# Minibinder variants against flavoprotein NrdI

Target, flavoprotein NrdI: MNILYISISGNTRAFAKHLAEYAEKMHAEDPVNPEVTLKEIHENSDFTKETEPFFTFVPTYLDGGNGLDNGDTEILTETMREYLEHEDNHKLCLGVVGSGNKNFNNQYCLTAKQYAQTFGFPFLADYELRGTPSDVTRIYQILAENNK

Starting binder: SIENMTKRELIREAYIAADAIGLKAFEERERNEPNPEDDLKASLAIKIFKSISQSDPTEELREKSRKVLSYL

This is the structural model for those sequences.
């Protein structure tokens, strides 16, 4: 399973690494269980046309708004949105996993939900901050069920 | 230094700091070892951070960013 992610504070990178480590263990136990391949997107990444299906992982950073109005503007993660726009890469995206901080209330995971709405792919799952071991197991299963 | 940072850079550093403070409190709760001081710092950092994107001129933004960073 291919995962493209952007990480600002390191929380998304940590979760993605734990997910890939769990996937390696699951695949070693039974080859039917898919492996995870990671690709980090950042401001200095080369923009390329993807050739295989992937999942998007994006954290939530907003300039303004309260989650109820039109003021919820994406900041810091724009490179991921631009990458998904680049050569229609979003057409290969099977879905998005969001992360955030639940203390932001209506803004929790709002960037991932905005991506789902803008590009037409499903919002598959959420986790808080760096996630827990149970979040890794849960999200691995969700991705495996949606991996076409 | 903070005095030389753009608005975008200040927001980035404040978000990273708020996430670090929040993560510490979150992991303590997940281990069933909550620390009221760290929970308070996390709550305060998040309230301050919510106000950063609504900040007026650069000096107000810098002061709010310094306050979040002071919890590290």
């Amino acid at each position: 399973m291919n995962i493209l992610y952007i990480s600002i504070s390191g929380n998304t990178r940590a979760f993605a690494k734990h997910l890939a480590e769990y996937a390696e263990k699951m695949h070693a136990e039974d080859p039917v269980n898919p492996e995870v391949t990671l690709k980090e997107i950042h401001e200095n990444s080369d923009f390329t046309k993807e050739t295989e299906p992937f999942f998007t992982f994006v954290p939530t950073y907003l300039d303004g708004g309260n989650g109820l109005d039109n003021g919820d503007t994406e900041i810091l993660t724009e490179t991921m949105r631009e990458y998904l726009e680049h050569e229609d890469n979003h057409k290969l995206c099977l879905g998005v996993v969001g992360s955030g901080n639940k203390n932001f209330n209506n803004q929790y995971c709002l960037t991932a939900k905005q991506y789902a709405q803008t590009f037409g792919f499903p919002f598959l799952a959420d986790y808080e901050l760096r996630g827990t071991p149970s979040d890794v197991t849960r999200i691995y299963q969700i991705l495996a069920e949606n991996n076409k | 230094s903070i005095e030389n940072m753009t608005k975008r850079e200040l927001i980035r550093e404040a978000y990273i700091a708020a996430d670090a403070i929040g993560l510490k409190a979150f992991e303590e709760r997940e281990r069933n070892e909550p620390n009221p001081e760290d929970d308070l710092k996390a709550s305060l950092a998040i309230k301050i951070f919510k106000s950063i994107s609504q900040s007026d001129p650069t000096e107000e933004l810098r002061e709010k960013s310094r306050k979040v960073l002071s919890y590290l």

Structures and outcomes alike were computed rather than measured, with each effect judged from a predicted interface.

## Around the target's D63 loop and F104

Q54S changed a binder loop glutamine that only grazed target G65. In the prediction, the edit appeared beneficial to binding. S54 hydrogen-bonded to target D63 through both backbone and side chain, suggesting that a short hydroxyl donor suited this carboxylate. The variant became the working design.

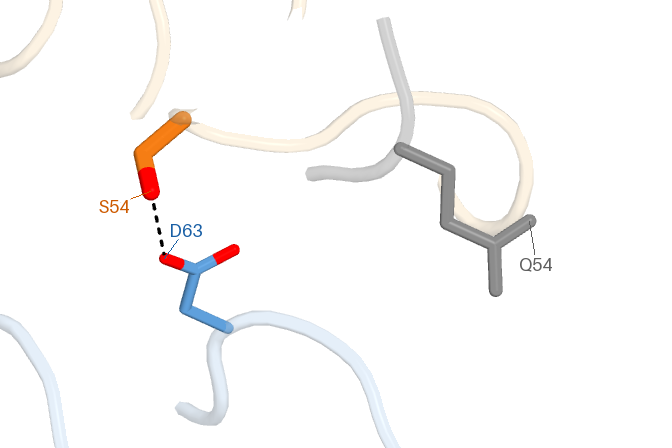
Q54S beside target D63, with the old binder laid onto the new pose (old side chain gray, new orange, target blue). Here and below, any dashes link polar atoms that lie close in one sampled model; only those that persist from model to model count as bonds in the text.

I11M replaced a helix 1 isoleucine that rested on target I75. Judging by the model, it probably improved binding. M11 kept I75 and also reached target D63, perhaps because methionine is longer and more flexible. The edit was carried forward.

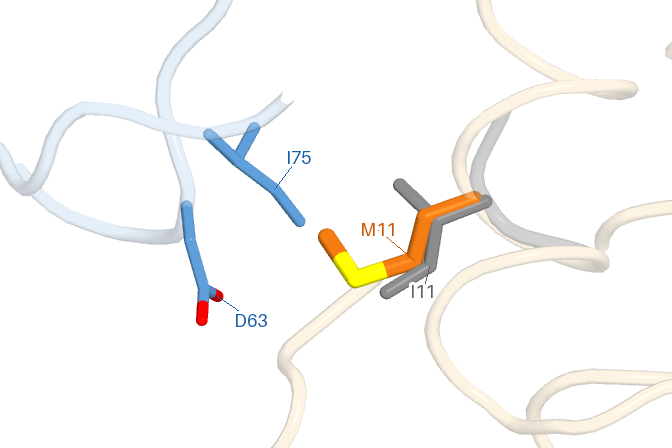
I11M with target D63 and I75.

M11R+I46F+S53Y altered the binder's contact with target D63 and I75, its helix 2 contact with target N103 and F104, and a loop serine that skimmed D63. The takeaway was that predicted binding deteriorated sharply. No reliable pose emerged. The larger side chains may have crowded the interface, but no single edit could be blamed, and none was kept.

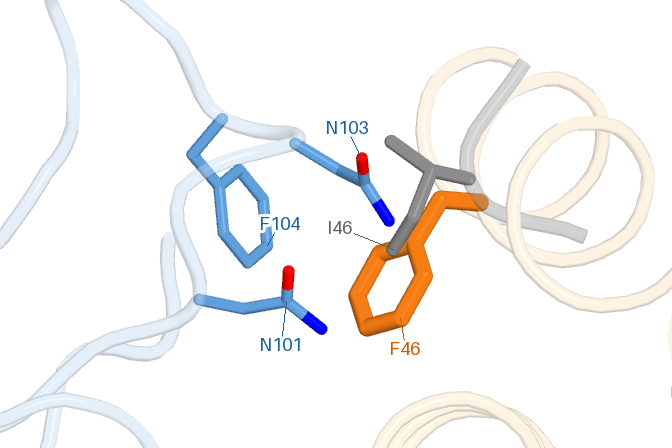
I46F with target N101, N103 and F104.

S54K replaced the serine hydrogen-bonded to target D63. Afterward, the binder showed a computed loss in affinity relative to the working design. K54 found no stable partner, although binder I16 picked up target I8. A complementary charge on a long side chain apparently could not replace serine's close hydrogen bonds, so S54 stayed.

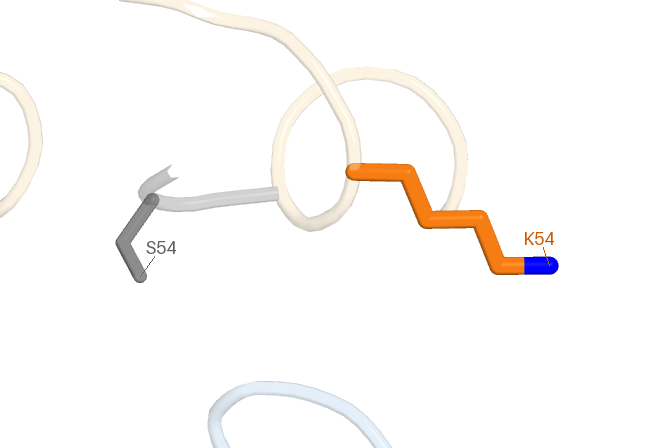
S54K, with the old binder laid onto the new pose.

## The binder's aromatic contacts

Y15I+F26L+F49L made three aromatic residues aliphatic. On helix 1, Y15 had touched target Y61, L62, L76 and F104 and hydrogen-bonded to the L62 backbone, while F26 covered target E128, L129 and T132. On helix 2, F49 had met target F104. This form was predicted to grip the target far less tightly. It had no dependable pose, possibly for want of the rings' broad surfaces, though the effects could not be separated. It was dropped.

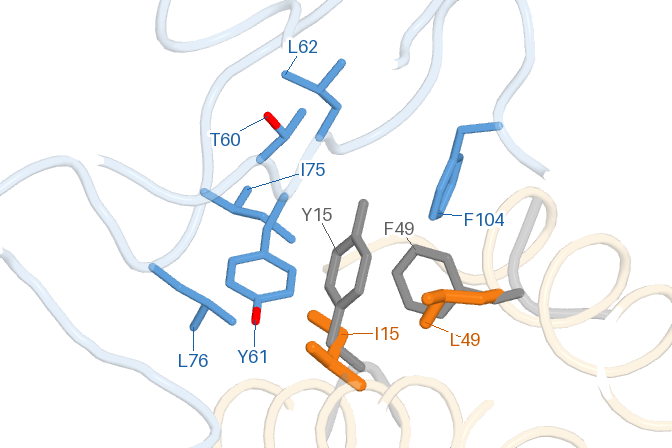
Y15I and F49L with target Y61, L62, L76 and F104.

F49M alone exchanged the ring against target F104 for a flexible thioether. It appeared highly beneficial to modelled binding. M49 still met F104, while binder I16 gained target I8, binder I46 gained target N101, and binder S53 hydrogen-bonded to target D63. Methionine may have adapted to F104 and let the surrounding interface settle. It joined the working design.

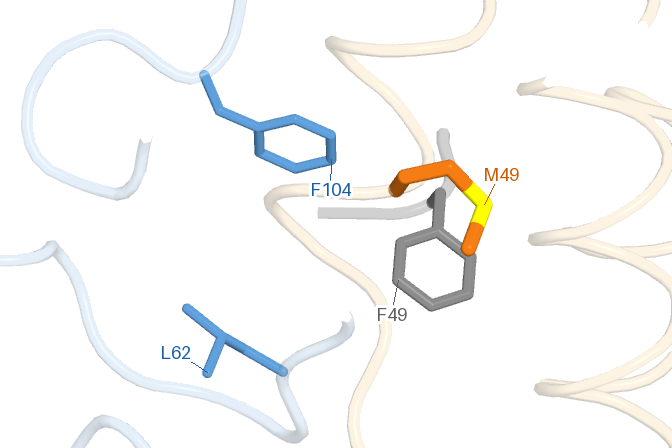
F49M with target L62 and F104.

## Facing target R130 and N103

L23Y changed the helix 1 leucine lying against target R130. According to the prediction, it probably impaired binding severely. Y23 retained R130, binder K7 formed a salt bridge with target D63, and binder I16 reached target S9. However, binder S53 and S54 lost hydrogen bonding to D63, and binder Y15 lost its packing against target L62. The cost seemed to lie in these distant shifts, which the local contact did not explain. L23 stayed.

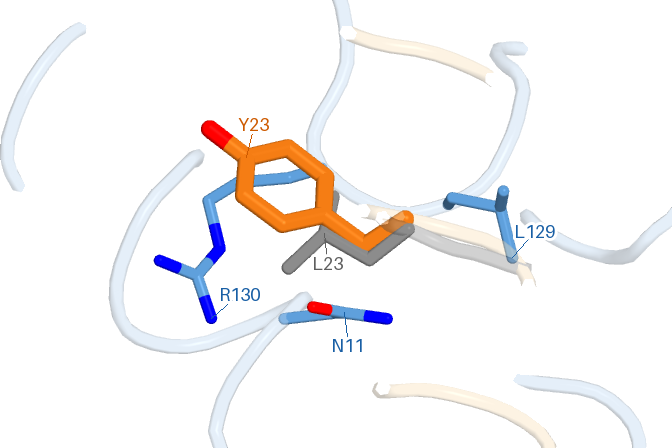
L23Y with target N11, L129 and R130.

A42T enlarged a helix 2 alanine at the fringe of target N103. The computed result was a steep deterioration in binding. T42 still only brushed N103, while binder Y15, I16 and I46 lost packing against target L62, I8 and N101, respectively. Threonine's branching, less comfortable in a helix, may have disturbed the binder's seating. The edit was discarded.

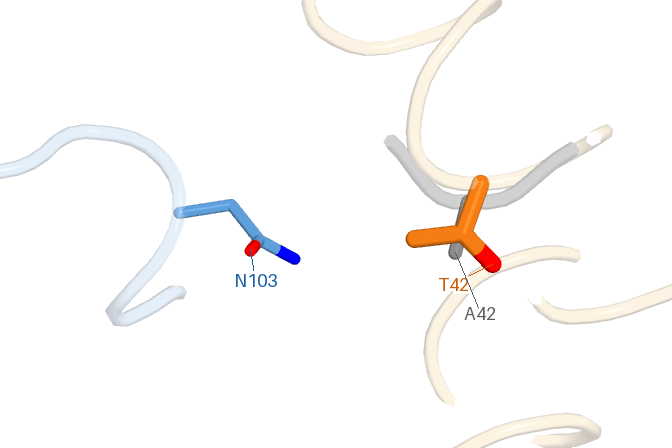
A42T with target N103.

A18N+S43K+I46V combined edits to a helix 1 alanine with no lasting target contact, a helix 2 serine grazing target N103, and the isoleucine against target N101, N103 and F104. After these edits, the binder showed a predicted gain in affinity over the working design. N18 lightly touched N101 and F104, K43 remained marginal, and V46 kept N103 and F104. Binder K50 lost its hydrogen bond to the N103 backbone. These contacts neither explained the gain nor singled out an edit, and all three were carried forward.

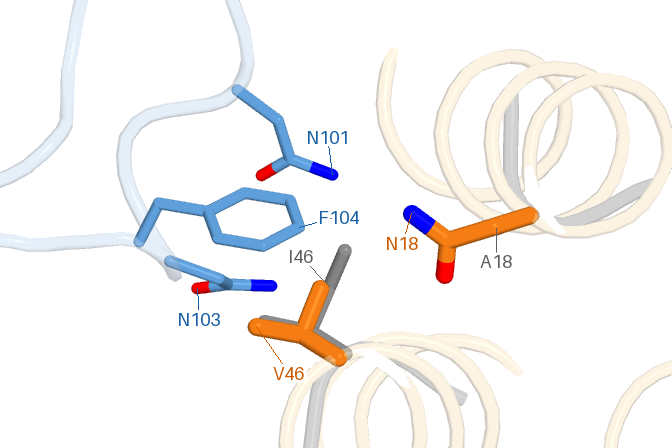
I46V and A18N with target N101, N103 and F104.

L23W put an indole in place of the leucine on target R130. This form was expected to grip about as tightly as the working design. W23 kept R130 and added target L129, while binder F26 lost target G131, plausibly an even trade. Bulk alone therefore seemed unlikely to explain the tyrosine result. L23 was retained.

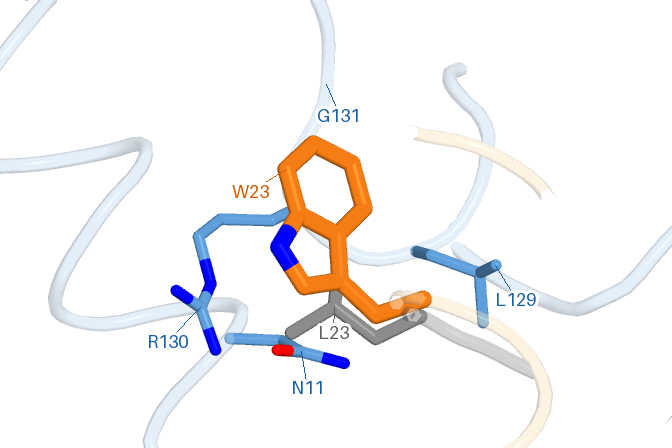
L23W with target N11, L129, R130 and G131.

## From target D63 to E78

M11I restored the starting isoleucine where methionine touched target D63 and I75. It appeared inconsequential for predicted binding. I11 contacted only I75, so methionine's earlier advantage may have depended on the surrounding design, which now also held D63 through binder S53. M11 remained.

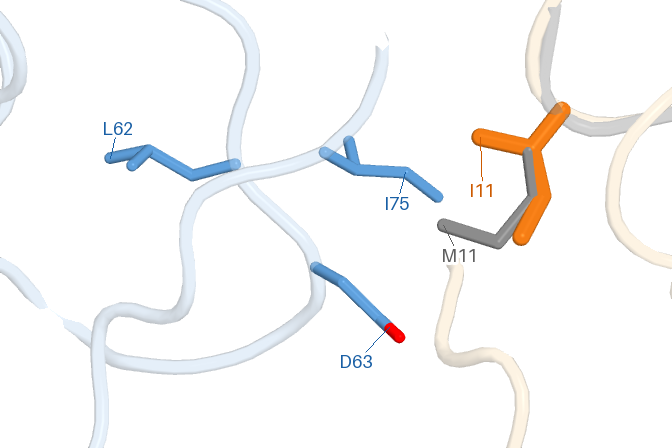
M11I with target L62, D63 and I75.

S54K, applied to the current working design, again removed the serine bonded to target D63. By the computed comparison, it probably impaired binding greatly. K54 made no persistent contact. Binder Y15 gained target F104, but binder I16 and D19 lost packing against target I8 and Y61. Releasing the loop seemed to unsettle helix 1 as well, and S54 was kept.

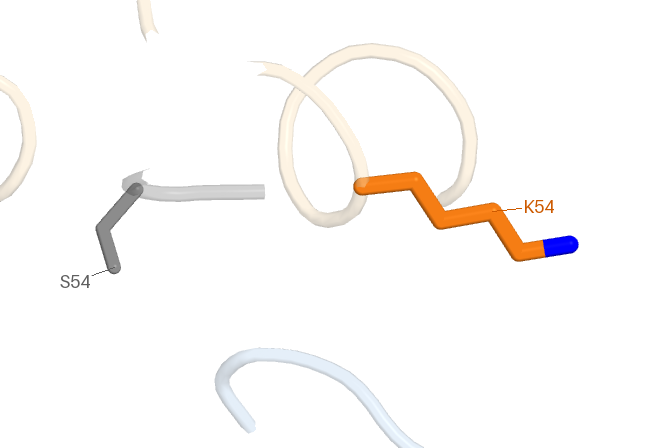
S54K, with the old binder superposed on the new pose.

R8F+I16F+S54D replaced a helix 1 arginine that leaned on target L76 and formed a salt bridge with target E78, the isoleucine on target I8, and the serine on target D63. The upshot was that modelled binding deteriorated badly. The binder could not be placed with confidence. The missing positive charge, extra bulk at position 16 or repulsion between binder D54 and target D63 could each have contributed. The variant was set aside.

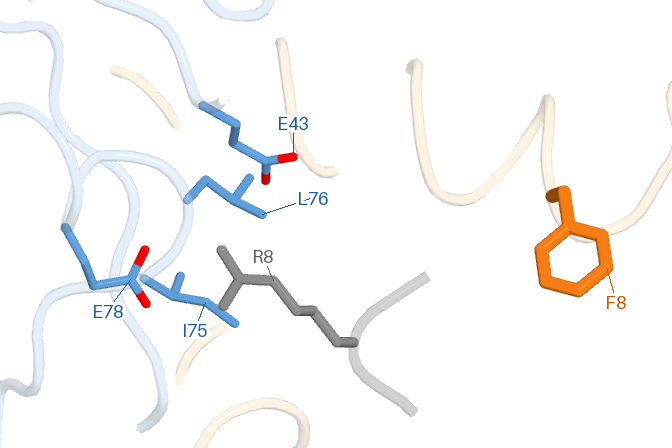
R8F with target E43, I75, L76 and E78, the variant laid onto the earlier design's pose.

## Binder helix 3 and the face of helix 1

K67E reversed the charge of a helix 3 residue that had no regular contact with the target. The binder then showed approximate parity in predicted affinity with the working design. E67 was equally unengaged, presumably too far from the interface for its charge to matter. The edit was not adopted.

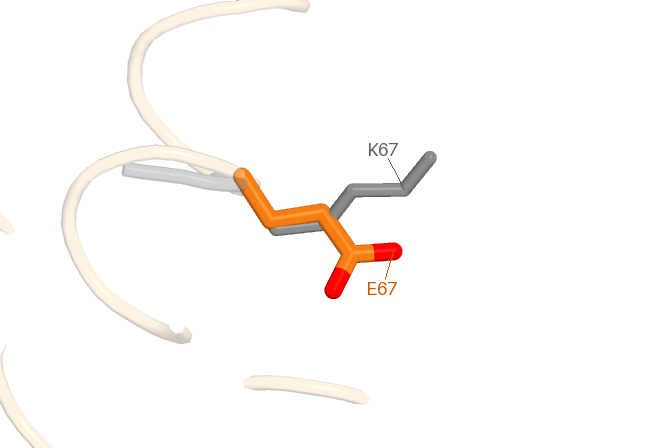
Close-up of K67E.

Y15F removed the hydroxyl from the tyrosine that nestled against target Y61, L62 and L76 and hydrogen-bonded to the L62 backbone. In the model, this form gripped less tightly. F15 kept Y61 and L76 but lost L62, and a new salt bridge from binder R29 to target E128 did not compensate. The hydroxyl likely fastened the ring to the target loop, so Y15 stayed.

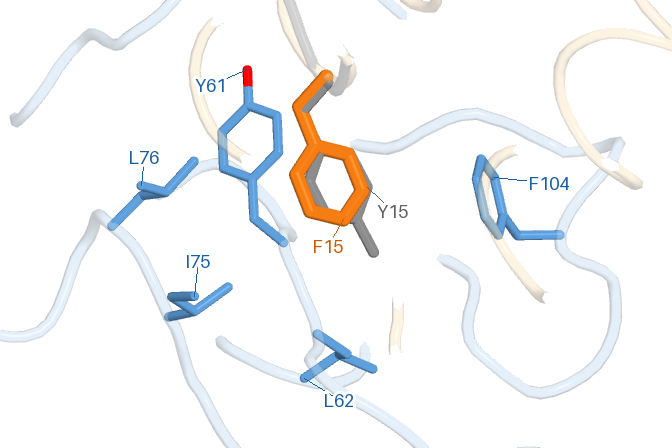
Y15F with target Y61, L62, I75, L76 and F104.

G22I added a branched side chain where a helix 1 glycine scarcely reached target N101 and L129. It appeared detrimental to computed binding. I22 pressed against both, and some contacts formed elsewhere, but binder F26 and E30 lost target G131 and T132, and binder S54 lost its backbone hydrogen bond to target D63. Isoleucine may have wedged the surfaces apart. G22 was retained.

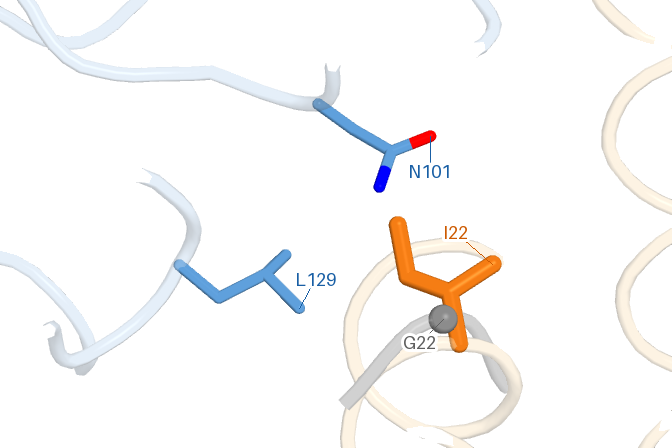
G22I with target N101 and L129.

R12K swapped the helix 1 arginine resting on target L76 for another long, positive residue. As modelled, it probably made no difference to binding. K12 preserved that contact, although binder I16 lost target I8. Either aliphatic stem seemed adequate against leucine, and R12 stayed.

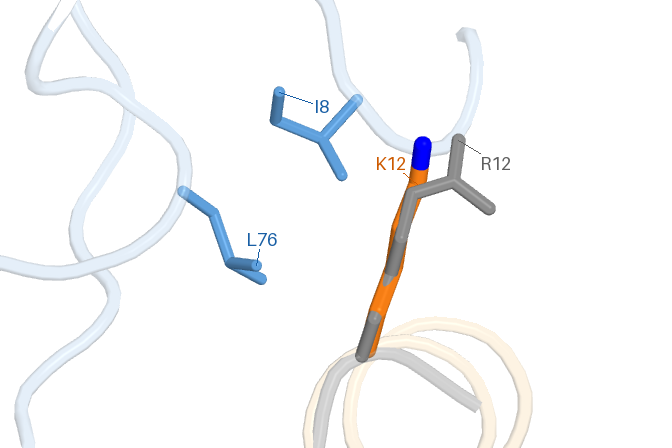
R12K with target I8 and L76.

Y15I+A42I+L61M changed the tyrosine on target Y61, L62 and L76, the alanine bordering target N103, and a helix 3 leucine without a target partner. The takeaway was a large deterioration in predicted binding. None of the new residues held a stable contact, and binder M11, I16 and F26 lost target D63, I8 and G131, respectively. Earlier single edits made positions 15 and 42 plausible causes, but this variant isolated neither. It was not kept.

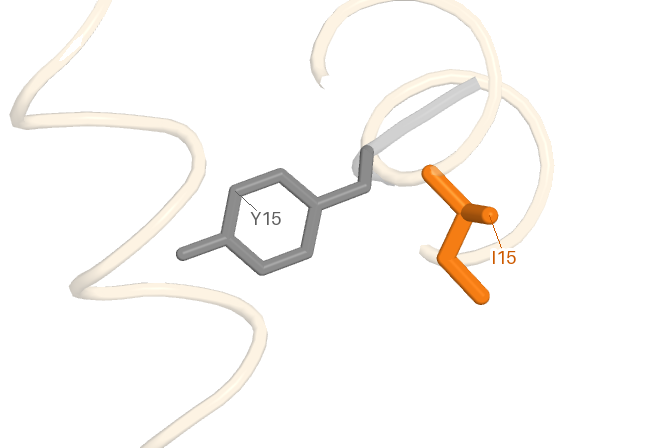
Y15I, with the old binder laid onto the new pose.

## The whole interface

The best design carried I11M+A18N+S43K+I46V+F49M+Q54S. Its interface was modelled with confidence, and it was predicted to bind far better than the start.

Final binder: SIENMTKRELMREAYIANDAIGLKAFEERERNEPNPEDDLKAKLAVKIMKSISSSDPTEELREKSRKVLSYL

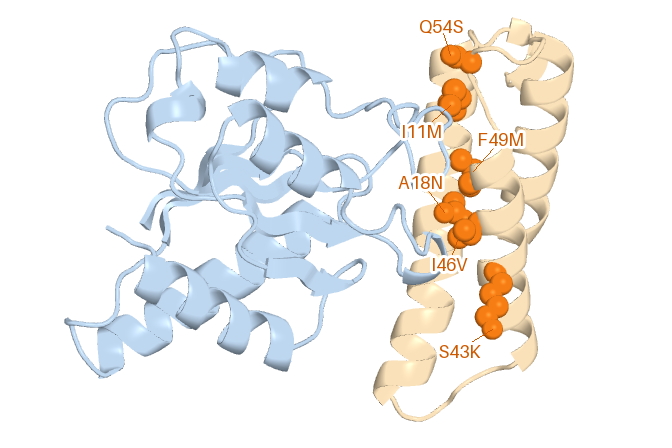
The final complex, with the target pale blue, the binder pale orange and side chains that differ from the start as orange spheres.

On binder helix 1, the predictions favored tyrosine at 15, with its hydroxyl on the target L62 backbone, and glycine over isoleucine at 22. Methionine at 11 matched or beat isoleucine, position 12 accepted arginine or lysine, and position 23 accepted leucine or tryptophan. The helix also paired R8 with target E78, hydrogen-bonded D19 to target S9 and Y61, and laid F26 across target E128, L129, G131 and T132, though none of these was edited alone.

Beyond that helix, the predictions favored flexible, hydrophobic methionine at 49 against target F104, with an aliphatic residue at 46, a small alanine at 42, and loop serines at 53 and especially 54 to hydrogen-bond with target D63. They argued against phenylalanine at 15, tyrosine at 23, threonine at 42, lysine at 54, and removing several aromatic contacts at once.